# A helical minibinder on an SRPBCC domain-containing protein

The binder covered a mixed surface of loops, strands and helices on an SRPBCC domain-containing protein from Bacillota. Nonpolar and aromatic side chains made up much of this surface, with backbone groups and some acidic residues among them. All structures and binding outcomes described here were computed, and none was checked by experiment.

Target sequence, possibly one domain of a larger protein: MDLIYEFFIHGEPEQIWNVIVSGQETKKVYFGSEIQSTFEIGSPVKYVGPGLDGPSTVHIHGKVLKYEPLKTFVHSYKGGNAYLGGDPRHKESRVSYTLDLIGSCTKLTLIHDHWSEGDPSYESTKKGWWMLLSSIKSLVETGKPLDFSLGLLHDYTE

Starting binder, 66 residues: GEYIKKIIKKTKKLIDEIRNDPNNPDLYARLAGSVEFIYSYIDQEDEELREVNIEALELLVEYAKR

Here is the predicted structure of the unmutated complex.
């Protein structure tokens, strides 16, 4: 089932776009990972940062499918080998970001679709997008991403 | 599955590295990125994975207080 999120953010499309496509900004909200891409159609996309396989762990990778600055960015999506490598149920999917200026705010739409049946990451990813997109909103509106670390600990020790 | 067991082993190894080098900020950065990704993208029903993630988060919270 497709995952669809709509966030309404007090900010210009340029501010939100920068968080999505600039490695220095993705680092703040994407698990410490910087997006690496030339953004040319068919070229690689990687989210690289400190992780289980070292300081430059690939957390997510894919290929650019569509790139229209300030409007839309689509890339294929697969979890990195450090975490999901070798599980045959985890196959390539697709992530789409779309920005629409609506009056004094910007709507950010994220769609994660083309899920393989039985993908073991589906249910957690569904939750993870809520957290990540909320953190993007906070970063744009206040200059600070959300810090979930204390909340995660509390959630685990329930 | 089998990938969960590998994640647990790698996370335990990283925790051990931190305990042997507790003032190394690069190791804590690796732990933070790992735990955040695991929470967001890996099935959380495995009891051993949950216990390892709790230990990891306690280390991260303690480090943040310094």
């Amino acid at each position: 089932m497709d995952l669809i999120y709509e966030f309404f953010i007090h900010g210009e499309p340029e501010q939100i776009w920068n968080v999505i496509v600039s490695g220095q900004e993705t680092k703040k909200v994407y698990f410490g990972s910087e997006i690496q891409s030339t953004f040319e159609i068919g070229s690689p996309v990687k989210y690289v940062g400190p992780g289980l396989d070292g300081p430059s762990t690939v957390h997510i990778h894919g290929k650019v499918l569509k790139y229209e600055p300030l409007k839309t960015f689509v890339h294929s999506y697969k979890g990195g080998n450090a975490y999901l490598g070798g599980d045959p149920r985890h196959k390539e999917s697709r992530v789409s970001y779309t920005l629409d200026l609506i009056g004094s705010c910007t709507k950010l739409t994220l769609i994660h679709d083309h899920w393989s049946e039985g993908d073991p990451s589906y249910e957690s990813t569904k939750k993870g997008w809520w957290m990540l997109l909320s953190s993007i909103k906070s970063l744009v509106e206040t200059g600070k991403p959300l810090d979930f670390s204390l909340g995660l600990l509390h959630d685990y020790t329930e | 599955g089998e990938y969960i067991k590998k994640i647990i082993k790698k996370t335990k190894k990283l925790i051990d590295e931190i305990r042997n080098d507790p003032n190394n900020p690069d190791l804590y950065a690796r732990l933070a990125g790992s735990v955040e990704f695991i929470y967001s993208y890996i099935d959380q029903e495995d009891e051993e994975l949950r216990e390892v993630n709790i230990e990891a988060l306690e280390l991260l919270v303690e480090y943040a207080k310094r």

The binder's helix 1 lay against the target's L52, Y83 and L84. Helix 2 ran from the target's P50–P55 loop past F31 toward T125, and helix 3 met the target's C-terminal helix around L153 and Y156. Each mutant was made from the running best and compared with it.

## The target's L52 loop and its neighbors

The swap K10V gave a mutant predicted to bind much more weakly. In helix 1, the binder's K10 had rested against the target's L52 and formed a salt bridge with D53. With valine there, no reliable bound arrangement emerged. A short, branched side chain has neither the reach nor the charge of lysine, and both may have mattered. The starting design remained the running best.

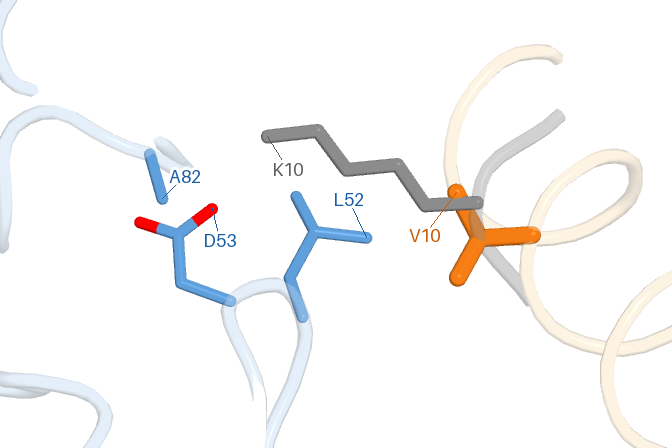
K10V near the target's L52, D53 and A82, with the old side chain gray, the new one orange and target residues blue. Here and below, any dashes link polar atoms that lie close in one sampled model; a bond that most other predictions lack is treated as absent in the text.

Pairing K10E with F37S weakened predicted binding. The binder's E10 still lay against the target's L52, but the salt bridge to D53 was gone. In helix 2, F37 had spread its ring across the target's F31, H59, I60 and Y83, whereas serine only hydrogen bonded to H59 and touched Y83. The binder's Y39 and Y41 also lost contact with the target's K127 and F31, respectively. Either swap could have been costly, and neither was kept. Since this complex held together without the salt bridge, its loss alone probably did not explain K10V.

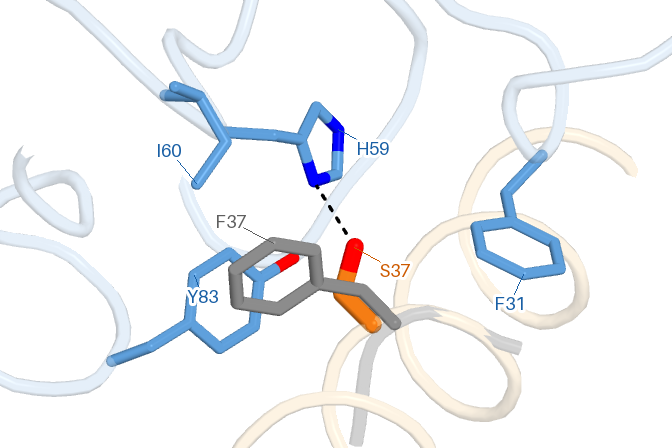
F37S beside the target's F31, H59, I60 and Y83.

## The edges of the interface

With E58R, predicted binding was about the same. Glutamate and arginine at this helix 3 position both leaned on the target's L153, and the binder's D43 gained a backbone hydrogen bond to the target's S124. The contact at 58 probably used the nonpolar stem of the side chain, leaving its charge unimportant. The swap was not carried forward.

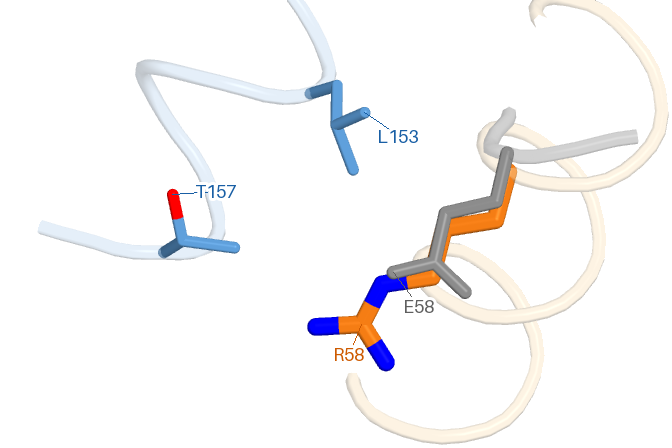
E58R beside the target's L153 and T157.

The mutant carrying Y3F and I54Y was predicted to bind about as tightly as the running best. Near the start of helix 1, Y3 had touched the target's L84, D87 and P120, while phenylalanine met G86 and D87. In helix 3, the new Y54 kept the target's Y156 and traded T157 for L153. Elsewhere the binder's Y41 and D43 gained contacts, while its I7 and E58 lost some. The changes may have balanced out, and the running best stood.

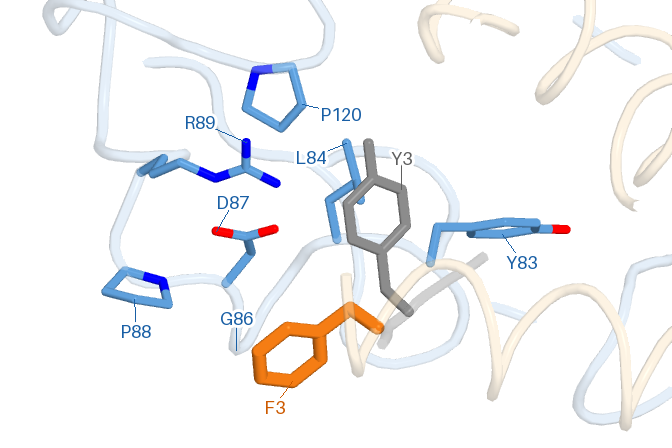
Y3F with the target's Y83, L84, G86, D87 and P120.

E58T together with V61A also left predicted binding essentially unchanged. The binder's E58 and V61 had rested on the target's L153 and L150, which the shorter replacements only grazed. These contacts toward the end of helix 3 therefore seemed to contribute little. Both swaps were set aside.

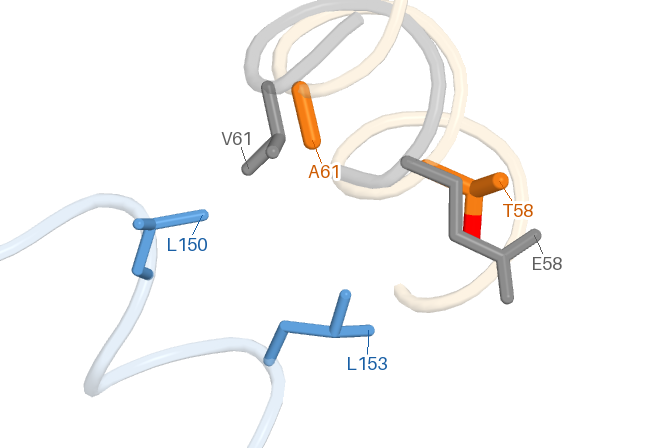
V61A and E58T opposite the target's L150 and L153.

## The target's P50–P55 loop and C-terminal helix

Predicted binding became much weaker with R30K and D43A. The binder's R30, in helix 2, had lain along the target's P50, G51, G54 and P55 and hydrogen bonded to the backbone of G51 and L52. Its D43, in the loop after that helix, had only brushed the target's P120 and S124. The mutant gave no dependable pose and was dropped. Lysine keeps the charge but lacks the flat, branched group that lets arginine span neighboring backbone carbonyls. That made R30K the likelier cause, although D43A could have disturbed the binder's loop.

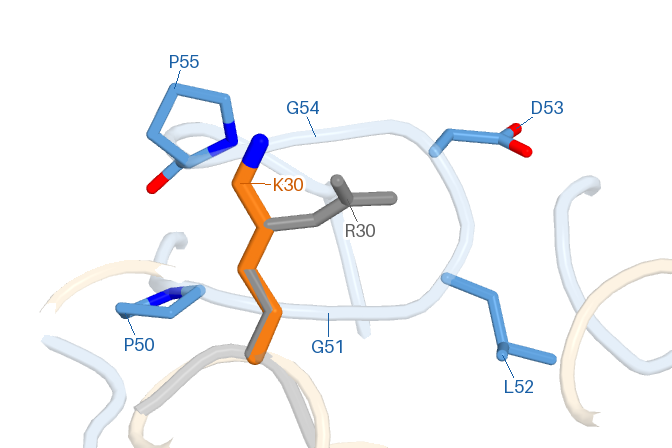
R30K, laid onto the earlier design's pose, by the target's loop from P50 to P55.

A mutant combining K10Y and R50M was predicted to bind far more weakly. It replaced the binder's lysine at the target's L52 and D53, along with the helix 3 arginine that lay against the target's Y156. The complex could not be modelled with confidence, so the new contacts were unknown. The result fitted a preference for lysine at position 10, but R50M may have shared the blame. Neither swap was retained.

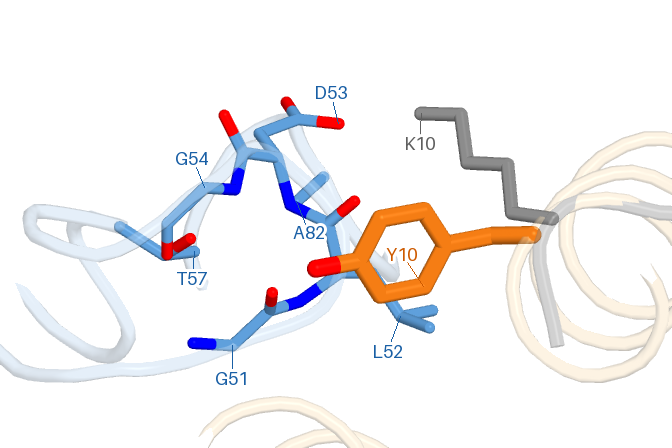
K10Y, laid onto the earlier design's pose, near the target's G51, L52, D53 and A82.

I7L and I54L together produced a binder predicted to bind more weakly. In helix 1, I7 had bridged the target's L52 and Y83, but leucine reached only Y83. The binder's S34 also lost its hydrogen bond to the target's L52 backbone, while gaining contact with G51 and Y83. At position 54, leucine met the target's Y156 and T157 just as isoleucine had. This pointed, without proof, to a looser fit around the target's L52. The starting design was still the running best.

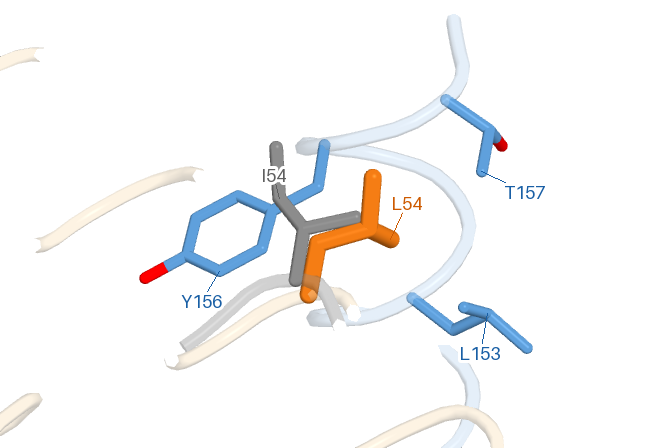
I54L against the target's L153, Y156 and T157.

V61K made no appreciable difference to predicted binding. Lysine lay on the target's L150 as valine had, presumably through its hydrocarbon stem. Like the earlier alanine, it suggested a permissive position on the binder, and it was not adopted.

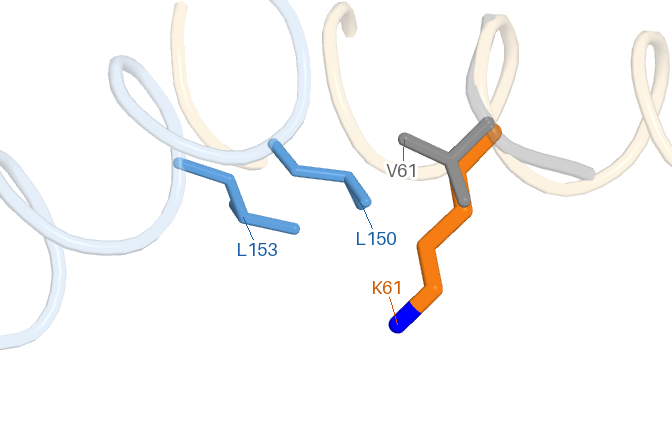
V61K beside the target's L150 and L153.

## The end of helix 2

The S40Q mutant was predicted to bind more tightly. The binder's S40 had made a backbone-to-backbone hydrogen bond with the target's T125. Glutamine preserved that bond and extended to the target's F31, G128 and M131, apparently filling space that serine left empty. As the only swap, it accounted for the gain, and this mutant became the running best.

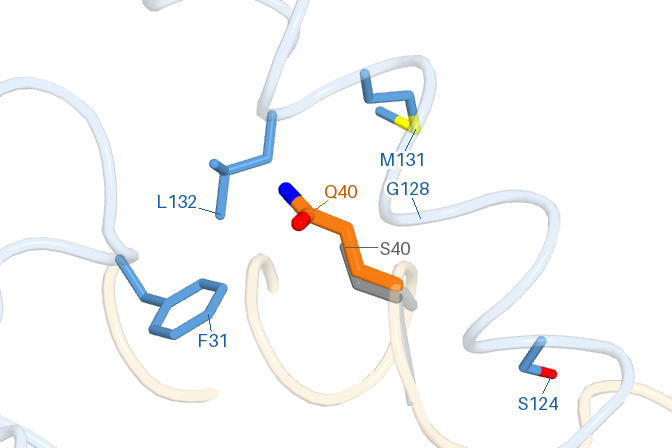
S40Q among the target's F31, S124, G128, M131 and L132.

Adding Y41L and E45Q tightened predicted binding. The binder's Y41 had rested on the target's F31 and T125, whereas leucine settled against I60, G79 and Y83. The binder's F37 gained the target's Y30 and S33, and its Y39 gained G128, though its K10 lost a hydrogen bond to the target's A82 backbone. Neither residue at loop position 45 touched the target consistently. A better nonpolar fit at 41 was thus the plausible explanation, but removing the charge at 45 could have helped too. Both swaps entered the running best.

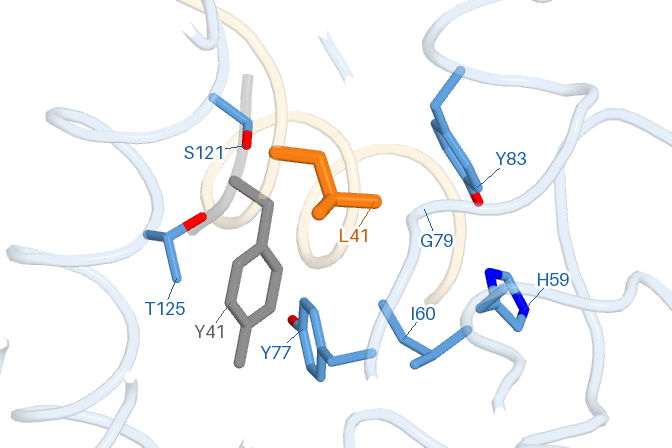
Y41L with the target's H59, I60, Y77, G79, Y83 and T125.

## The target's Y156 and the region around T125

With R50K and N53F in helix 3, the binder was predicted to bind much more weakly. In the running best, its R50 lay on the target's Y156 and hydrogen bonded to that residue's backbone, and its N53 also hydrogen bonded to Y156. Lysine made no lasting contact, and phenylalanine touched Y156 without a hydrogen bond. The binder's Y39 also lost its bond to the target's D155. Added nonpolar bulk seemed a poor substitute for this polar network, though the swaps could not be judged separately. Both were discarded.

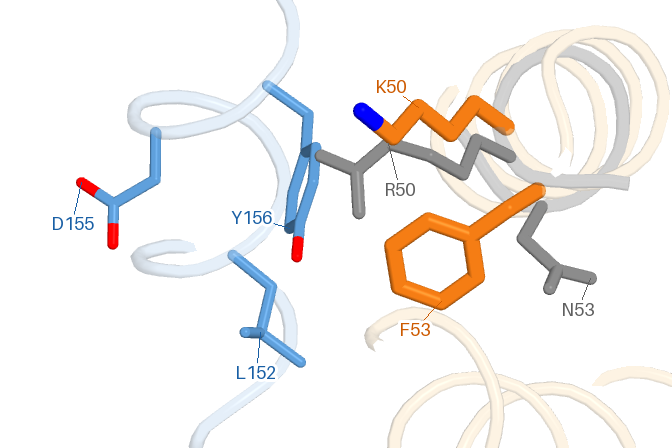
N53F and R50K near the target's L152, D155 and Y156.

Weaker binding was predicted for Y3S combined with Q40Y. Serine scarcely reached the target, giving up the packing of the binder's Y3 on the target's L84 and D87. By this stage, the binder's Q40 was hydrogen bonding to the target's Y77. Tyrosine kept the backbone bonds to T125 and touched the target's F31 and G128, but lost the Y77 bond. The binder's F37, Y39 and L41 lost contacts too, as if the ring had shifted helix 2. Either swap may have contributed, and the running best was unchanged.

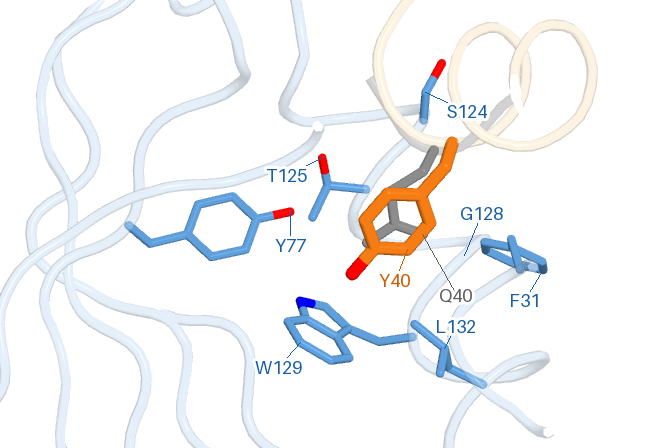
Q40Y among the target's F31, Y77, T125, G128 and W129.

Q40S with D43Y was predicted to bind far more weakly. Serine retained the backbone bonds to the target's T125 but reached neither Y77 nor G128. The binder's Y43 made the same backbone bond to the target's S124 as aspartate had, with no new contact to show for its ring. The binder's I7, Y39 and L41 also lost some packing. Undoing S40Q probably explained part of the drop, but D43Y may have added to it. The pair was not kept.

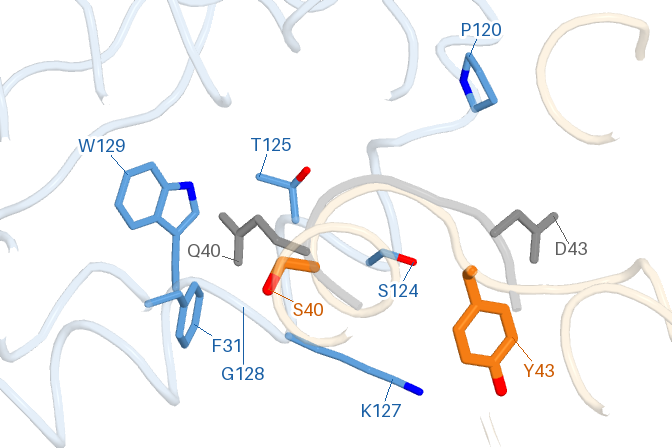
Q40S and D43Y near the target's F31, P120, S124, T125 and G128.

## Around the target's F31

For G33S plus I54K, predicted binding was much weaker. The binder's G33, in helix 2, had only skimmed the target. Serine hydrogen bonded to the target's F31 backbone and touched P50, while K54 kept the target's Y156 but lost T157. The binder's I7 came off the target's L52, and its Q40 lost a backbone bond to T125, although other contacts formed. These mixed changes did not clearly explain so large a drop. Crowding at 33 and a charge at 54 were both possible causes, and both swaps were left behind.

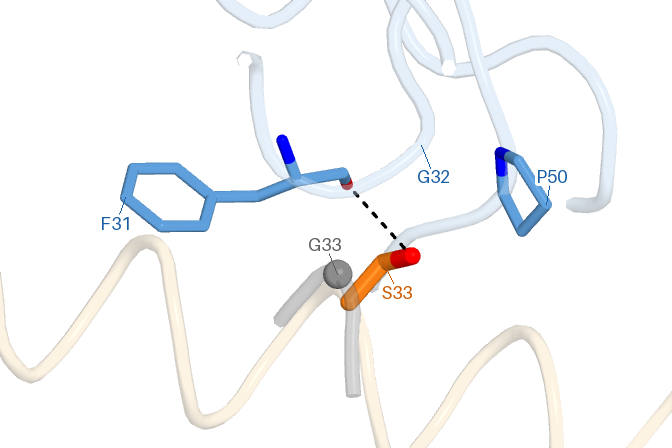
G33S next to the target's F31, G32 and P50.

The mutant with A32K and E36M in helix 2 was predicted to bind more tightly. The binder's E36 had touched only the target's F31, while methionine also reached F148 and L152. A flexible nonpolar side chain should suit that hydrophobic patch better than a carboxylate. Position 32 had no consistent target contact before or after, so E36M was the likelier source of the gain, though it was never tried alone. The gain came despite the binder's Y39 losing the target's G128, D155 and Y156. Both swaps were carried forward.

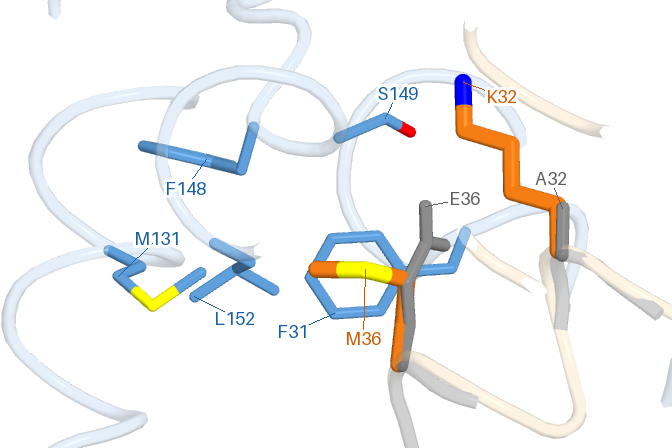
E36M and A32K with the target's F31, M131, F148, S149 and L152.

## What this target wants from a binder

The best design overall carried A32K, E36M, S40Q, Y41L and E45Q. Its interface was modelled with confidence, and it was predicted to bind much more tightly than the starting design.

Final binder: GEYIKKIIKKTKKLIDEIRNDPNNPDLYARLKGSVMFIYQLIDQQDEELREVNIEALELLVEYAKR

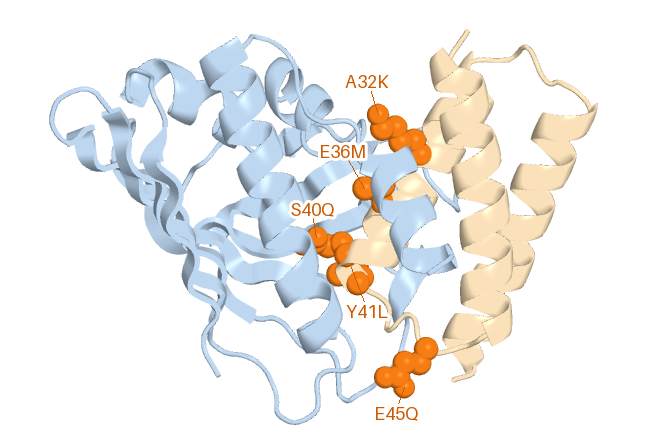
The whole final complex, with the target pale blue, the binder pale orange and side chains that differ from the start as orange spheres.

The predictions favored a helix 2 that fitted closely into a largely nonpolar surface. On the binder, that meant methionine at 36 against the target's F31, F148 and L152, an aromatic ring at 37, and leucine at 41 against the target's I60 and Y83. Position 40 favored glutamine, long enough to reach the target's G128 and able to hydrogen bond with Y77.

On one side of this core, the models favored the binder's I7, K10 and R30 for holding the target's L52 loop through packing, a salt bridge and backbone hydrogen bonds. On the other, they favored its R50 and N53 bonding to the target's Y156, with an uncharged residue at 54. Binder positions 58 and 61 tolerated changes in size and charge.

The predictions argued against replacing the binder's K10, shrinking its F37 or Q40, substituting lysine for its R30 or R50, and perhaps enlarging its G33. Only the conclusions for 10, 40, 58 and 61 had support from single swaps, so the others remained inferences from paired changes.